Side-chain preferences of a minibinder against MraZ

A phenylalanine projects from a helix of the bacterial transcriptional regulator MraZ, amid a nonpolar patch bordered by polar and charged residues. This patch is the target of a helical minibinder of 63 residues. All structures and binding effects described here are computed predictions, not measurements.

Target sequence: MFLGEFAHTIDEKGRLTVPAKFRADLAAGLVVTRSIDRCLAIYPMEEWEKLAEQVSGLPMTNRSARAFRRLVFANASDAIPDKQGRVLIPPSLREYARLDGDVVVTGLNTYVEVWNPDAWGEERERVEGDGGDIEEWAALGI

Starting binder sequence: MTLEELLEGFSEEQKEAMRYLDRAANISGMNAVSEMAEIAKESPGVMDDKLLQLFFAILFSRR

Co-folded model of the target and the binder:
């Protein structure tokens, strides 16, 4: 269970310090990859395997499903956090999500997102602002 | 083009699924994919090739 929002950094070697609250659930292994939402997604290995199984059921003849697989699966990197709870984020993933120095790490219950701080500010404004968000939450039963 | 215009020709069950998935995608694209895959598993006739193509087109356009 990943809850909360944390300000962290990526060091000069490209290592992200995992928030202390998230370390136990990521300690056995994780996958970091591109999210379609212009951030990185970090999954515990068990949750990653569920996503992979769900997506594997989609027809290989569907071009859009294949494009999604290339975006997410082909750029995925597995890792185990080090003793200080740090994970190396490959350069291509850092470039994709524009991660340099300061980052925002946010929990979405079953997985984690890593955001450029400015991009996160824009996303938070969109979700908490007036763009019909209350109607969307009500429609989802929230 | 609006979502309702894009949904012309789909069944009512498919339209309902896509309205739900569009709202989910507005919050989180990765979660919307998980929700779509669950619909495809539980209701195999709903997510046909045309609806899958539309779903991903909507997702990629939100970048």
């Amino acid at each position: 269970m990943f809850l909360g929002e944390f300000a962290h950094t990526i060091d000069e070697k490209g290592r992200l310090t995992v928030p202390a609250k998230f370390r136990a659930d990521l300690a056995a292994g994780l996958v970091v990859t591109r999210s379609i939402d212009r951030c990185l997604a970090i999954y515990p290995m068990e949750e990653w395997e569920k996503l992979a199984e769900q997506v594997s059921g989609l027809p290989m003849t569907n071009r859009s499903a294949r494009a999604f697989r290339r975006l997410v699966f082909a750029n995925a990197s597995d890792a185990i956090p080090d003793k200080q709870g740090r994970v190396l984020i490959p350069p291509s993933l850092r470039e994709y999500a524009r991660l340099d120095g300061d980052v925002v790490v946010t929990g979405l219950n079953t997985y984690v997102e890593v955001w450029n701080p400015d991009a996160w500010g824009e996303e938070r404004e969109r979700v908490e602002g007036d763009g019909g968000d209350i109607e969307e939450w009500a429609a989802l039963g929230i | 083009m609006t979502l309702e215009e894009l949904l012309e020709g789909f069944s009512e069950e498919q339209k309902e699924a896509m309205r739900y998935l569009d709202r989910a995608a507005n919050i989180s694209g990765m979660n919307a994919v998980s929700e779509m895959a669950e619909i495809a598993k539980e209701s195999p006739g709903v997510m046909d090739d045309k609806l899958l193509q539309l779903f991903f087109a909507i997702l990629f356009s939100r970048r």

In the starting model, the phenylalanine, target Phe68, is surrounded by Met30 and Val33 from the binder's third helix and Phe56 and Phe60 from its fourth. Around them, the binder forms hydrogen bonds with target Asp37, Gln54, Tyr111 and Arg126. Each candidate is built from and compared with the current lead, the best design so far, and every change refers to the binder.

The first candidate combines M30I, M36F and F56I, and is a far poorer predicted binder. In the current lead, binder Met30 and Phe56 both meet target Phe68, while binder Met36 rests on target Leu58. Isoleucine may lack the reach of the residues it replaces, but the candidate cannot be placed reliably and no single change can be blamed.

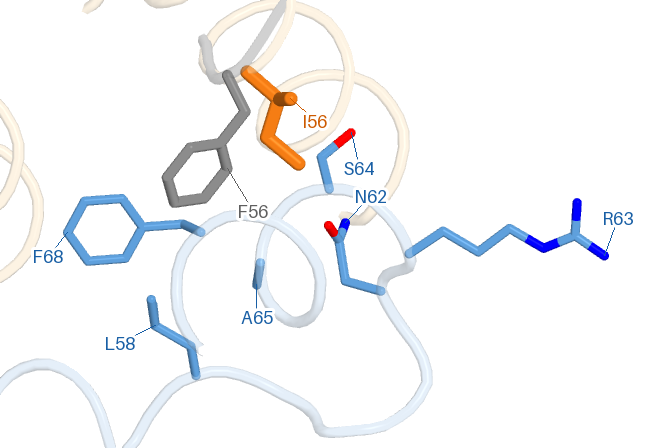
F56I, laid onto the earlier pose near target Leu58, Ala65 and Phe68, with the old side chain gray, the new one orange and target residues blue. Each close-up shows one of several predicted models, with close polar atoms joined by dashes; some don't hold up in repeat predictions, and the text doesn't count them.

Pairing L52E with F56V gives a predicted loss. Binder Leu52 normally lies against target Pro59 and Asn62, next to the surface covered by binder Phe56. Adding a charge and removing a ring could each reduce nonpolar contact, although the new binding geometry is uncertain.

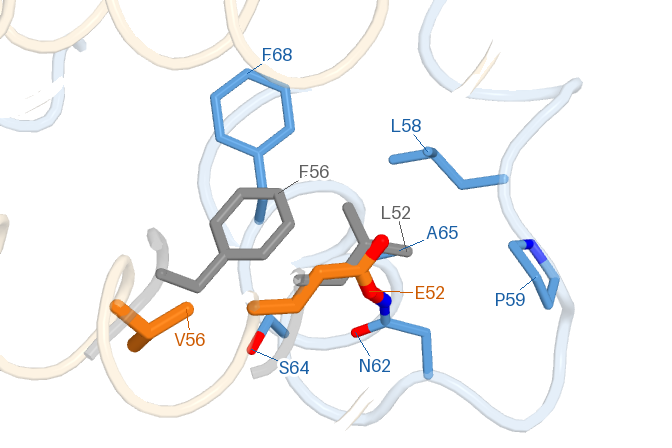
F56V and L52E beside target Pro59, Asn62 and Phe68.

A37H alone makes a poorer predicted binder. The alanine sits against target Gln54, where a polar ring may fit awkwardly, but there is no dependable model of the complex to confirm this.

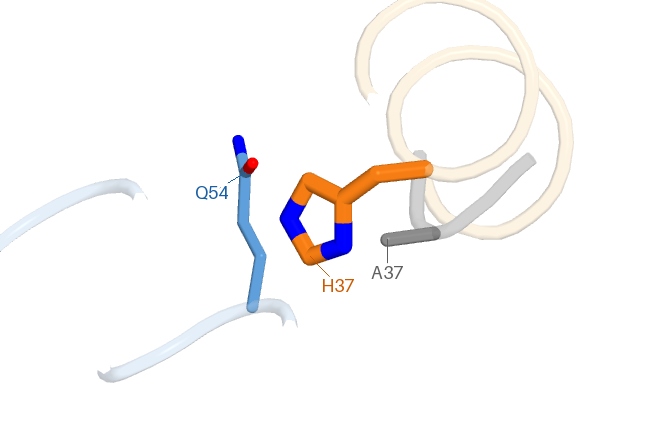
A37H next to target Gln54.

With S28R, the result is a predicted loss. The serine, in a binder loop, hydrogen-bonds to target Tyr111. Arginine is much longer and positively charged, and may be hard to accommodate there; its placement remains unresolved.

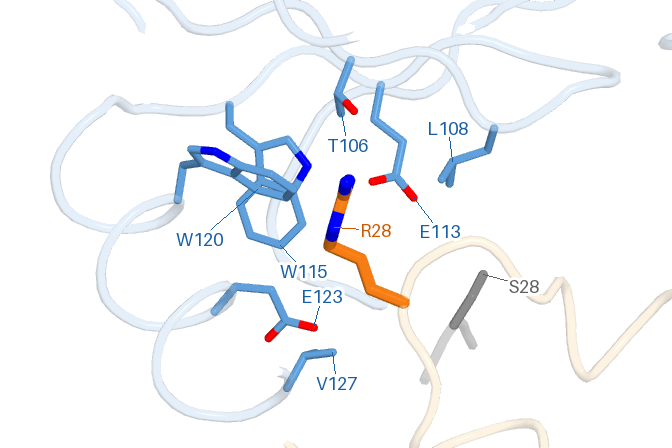
S28R, laid onto the earlier pose near target Leu108, Glu113 and Glu123.

I27G and A40Y together bring a large predicted gain, and this candidate becomes the current lead. Binder position 27 only grazes the target before and after. Binder Ala40 has no consistent partner, whereas tyrosine reaches target Gly57, Leu58 and Pro59, plausibly extending the buried surface with its broad ring.

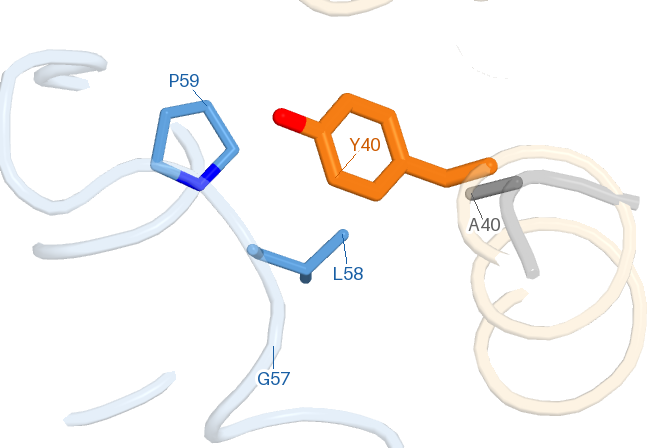
A40Y with target Gly57, Leu58 and Pro59.

The reversal G27I leaves predicted binding about the same, even though the isoleucine and binder Arg23 now touch target Leu140. The current lead keeps its glycine. Because this candidate differs from the start only by A40Y, the preceding gain can be assigned to the tyrosine.

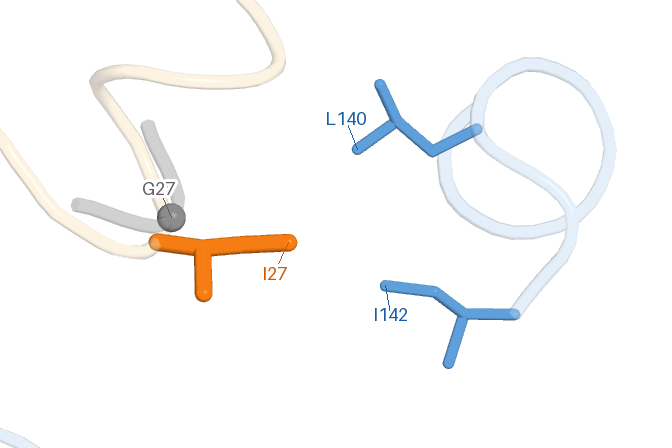
G27I near target Leu140 and Ile142.

A candidate carrying S34N, L52Q and F60M is a poorer predicted binder. Binder position 34 loses its hydrogen bond to target Gln54, and position 52 loosens its hold on target Pro59 and Asn62. The methionine still meets target Ala67 and Phe68 but misses Ile36. Any of these could contribute.

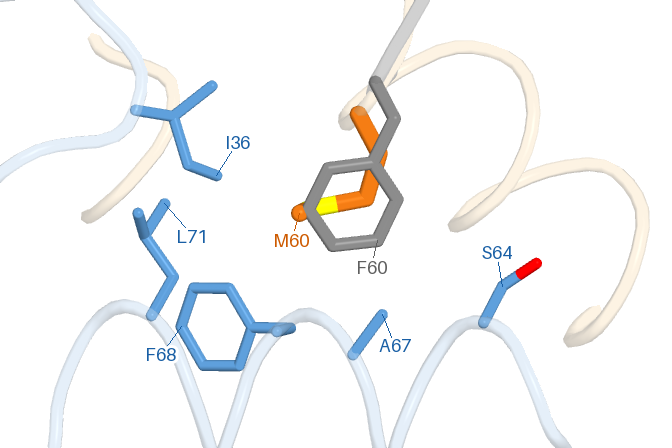
F60M among target Ile36, Ala67 and Phe68.

M30Q with R63E produces a large predicted loss. The glutamine hydrogen-bonds to target Tyr43 and the backbone of Ile36, but gives up target Val72 and puts an amide in largely nonpolar surroundings. The glutamate turns a salt bridge with target Asp37 into a close pairing of negative charges. Both are plausible costs, and they cannot be separated here.

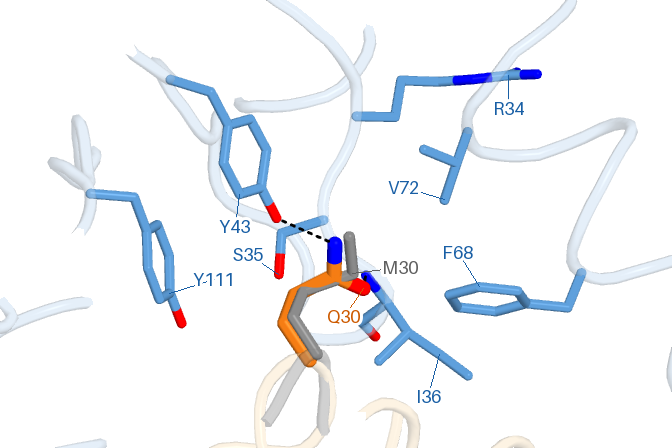
M30Q with target Ile36, Tyr43, Phe68 and Val72.

Combining G27I, N31I and Q53D yields a better predicted binder, and all three pass into the current lead. Binder Ile31 lies against the ring of target Tyr111, where asparagine has no lasting contact, and binder Asp53 replaces a glancing approach to target Asn62 with a hydrogen bond. Since G27I alone is neutral, the benefit probably comes from one or both of the others.

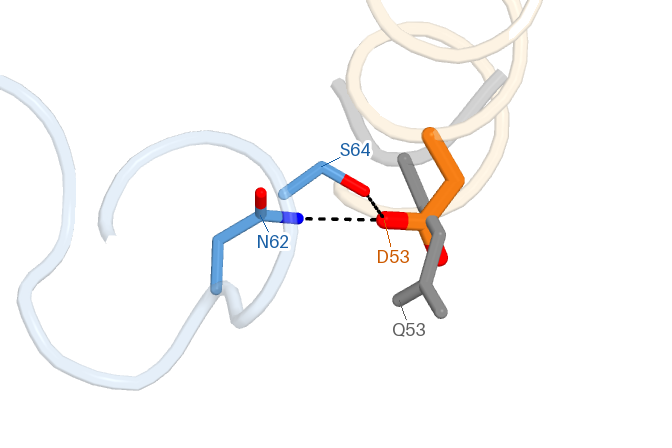
Q53D beside target Asn62 and Ser64.

L59M gives a predicted gain and is carried forward. Both side chains rest on target Ile36, so the contacts do not explain the difference. The flexible, unbranched methionine may simply settle there more comfortably.

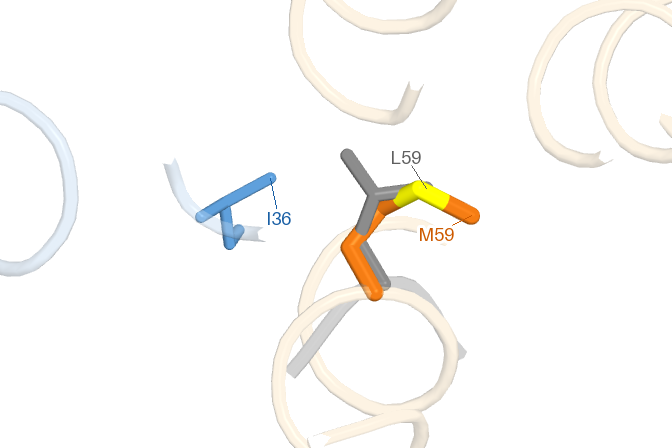
L59M against target Ile36.

G29Y makes a far poorer predicted binder. The backbone hydrogen bond to target Asp37 survives, and the ring adds contact with target Ile36 and Asp37. However, binder Met30 and Phe60 both lose touch with target Ile36, suggesting that the added bulk displaces existing packing.

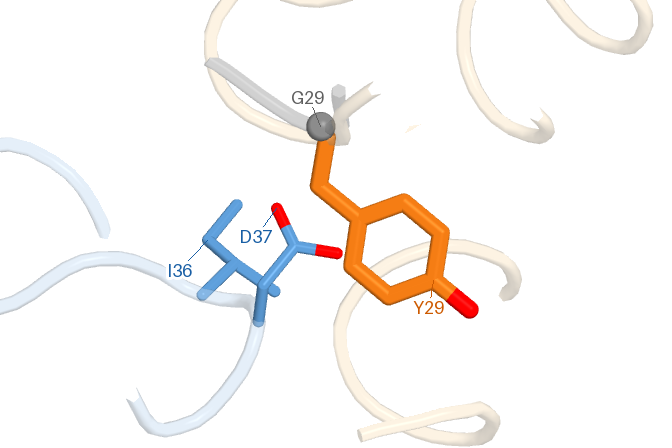
G29Y alongside target Ile36 and Asp37.

For V33Y with D49N, the predicted loss is large. The tyrosine keeps the valine's contact with target Phe68 and extends to Leu51, Val55 and Leu58, while the asparagine hydrogen-bonds to target Asn62. Binder Met30 again parts from target Ile36. Crowding of the core is a reasonable inference, though neither change is tested alone.

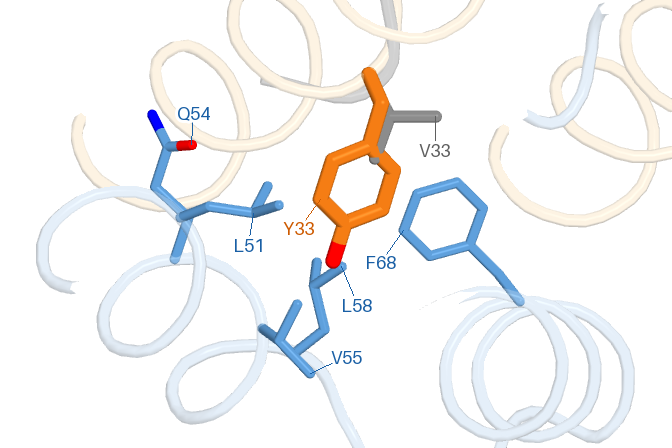
V33Y among target Leu51, Val55, Leu58 and Phe68.

The combination of M30W, A37H and F56S is a far poorer predicted binder. It enlarges one binder residue beside target Phe68, strips the ring from another, and repeats the unfavorable histidine near target Gln54. No trustworthy arrangement emerges to show which matters most.

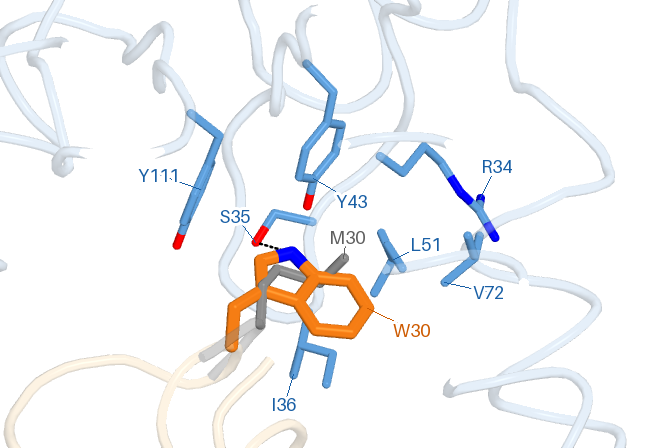
M30W near target Ser35, Ile36, Tyr43 and Val72.

A37I, Y40F and R63P together make little difference to predicted binding and are not retained. The isoleucine adds target Val55 and Leu58, while the phenylalanine keeps target Pro59 but loses Leu58. The proline removes a positive charge near target Arg38, and binder Met30 and Ile31 shed some packing. These effects may cancel, but position 37 can evidently hold more than alanine in this setting.

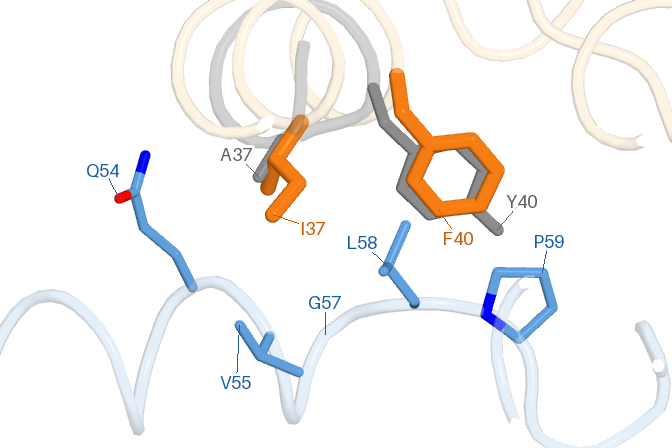
Y40F and A37I with target Gln54, Val55, Leu58 and Pro59.

F56L on its own leads to a predicted loss. Leucine still touches target Ser64 and Ala65 but falls short of Phe68, and binder Asp53 loses its hydrogen bond to target Asn62. Nonpolar character alone thus appears insufficient, and the reach of the aromatic ring probably matters.

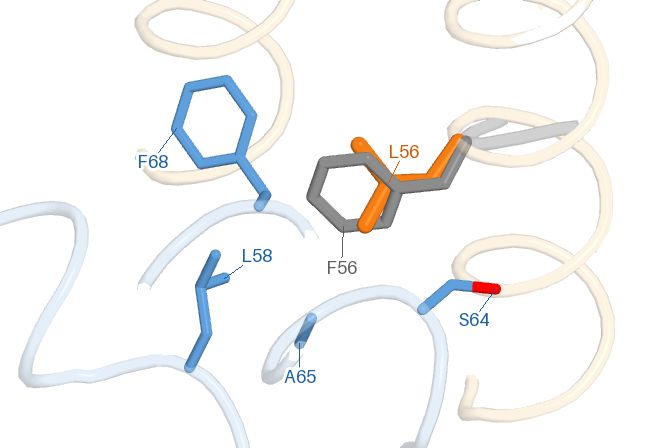
F56L beside target Ser64, Ala65 and Phe68.

After I27K, predicted binding is essentially unchanged, and the current lead stands. The isoleucine only brushes target Leu108 and the lysine finds no stable partner, consistent with a peripheral position.

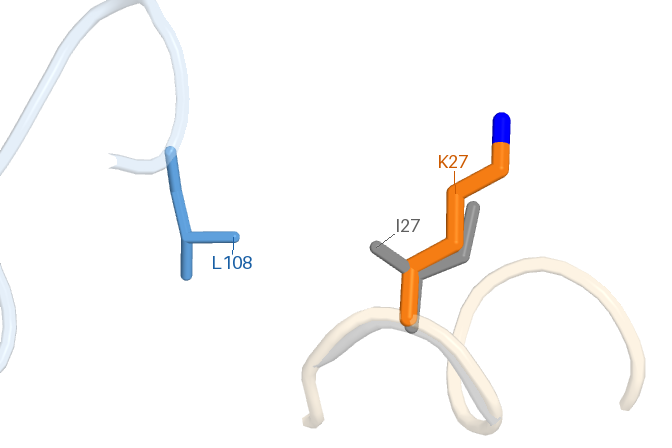
I27K near target Leu108.

S28G with S43N is also about level in predicted binding and is not adopted. Glycine gives up the hydrogen bond to target Tyr111, while binder position 43 stays out of the interface. Binder Met30 picks up target Tyr111 as binder Phe60 slips from target Ala67 and Phe68. The serine's bond seems dispensable, so the earlier loss with arginine more likely reflects size or charge.

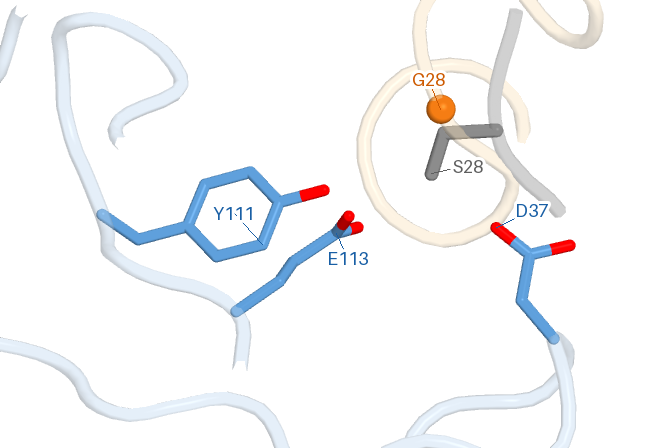
S28G with target Asp37, Tyr111 and Glu113.

S28N, S34E and F56V jointly cause a large predicted loss. The asparagine hydrogen-bonds to target Tyr111 and Glu113, but the glutamate forfeits the bond to target Gln54 and the valine misses target Ala65. Binder Met30 also leaves target Phe68 and Val72. The core appears to rearrange, with no one change identifiable as the cause.

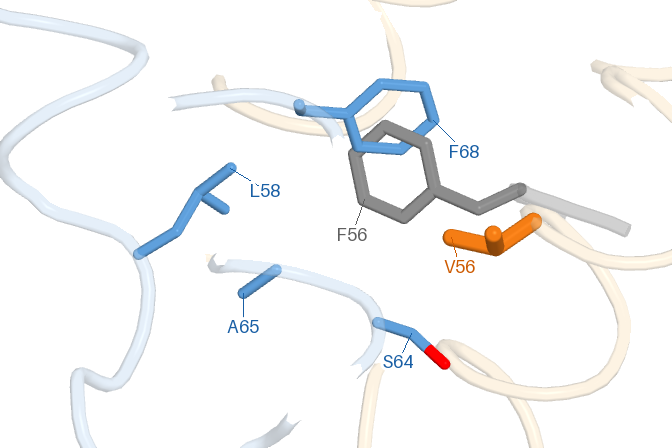
F56V among target Leu58, Ser64, Ala65 and Phe68.

G29L results in a poorer predicted binder. Like tyrosine, leucine preserves the backbone bond to target Asp37 and leans on target Ile36, which this time loses contact with binder Met59. Both results suggest that a bulky side chain here intrudes on space the binder already uses well.

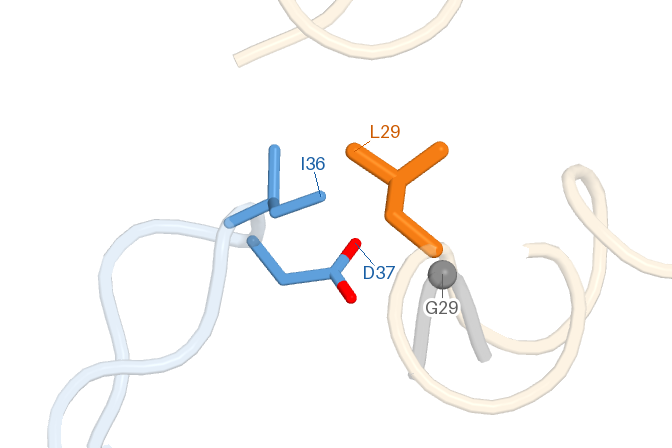
G29L next to target Ile36 and Asp37.

The best design overall is therefore the lead established by L59M, which differs from the start by N31I, A40Y, Q53D and L59M. It is a far better predicted binder than the start, and its interface is modelled with confidence.

Final binder sequence: MTLEELLEGFSEEQKEAMRYLDRAANISGMIAVSEMAEIYKESPGVMDDKLLDLFFAIMFSRR

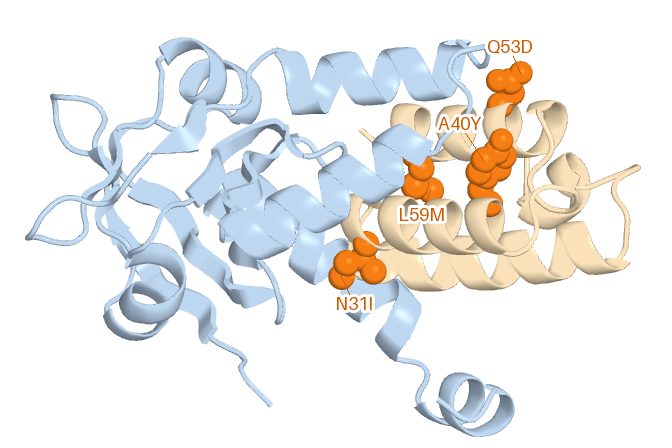
The final complex, with the target pale blue, the binder pale orange and the side chains changed from the start as orange spheres.

The predictions favor a closely fitted nonpolar core around target Phe68 and Ile36, supplied by binder Met30, Val33, Phe56, Met59 and Phe60. Single changes support phenylalanine over leucine at position 56 and methionine over leucine at 59; the evidence for the other three comes only from combined changes. The clearest addition is an aromatic ring at binder position 40, where tyrosine covers target Leu58 and Pro59.

At the rim, the favored design pairs binder Ile31 on target Tyr111 with binder Asp53 bonded to target Asn62 and Ser64. It also keeps binder Ser34 bonded to target Gln54 and binder Leu52 against target Pro59. Binder position 27 accepts glycine, isoleucine or lysine. The predictions argue against bulk in place of binder Gly29, arginine at 28, histidine at 37 and smaller side chains at 56, and more generally against new contacts made at the expense of the packing around target Ile36 and Phe68.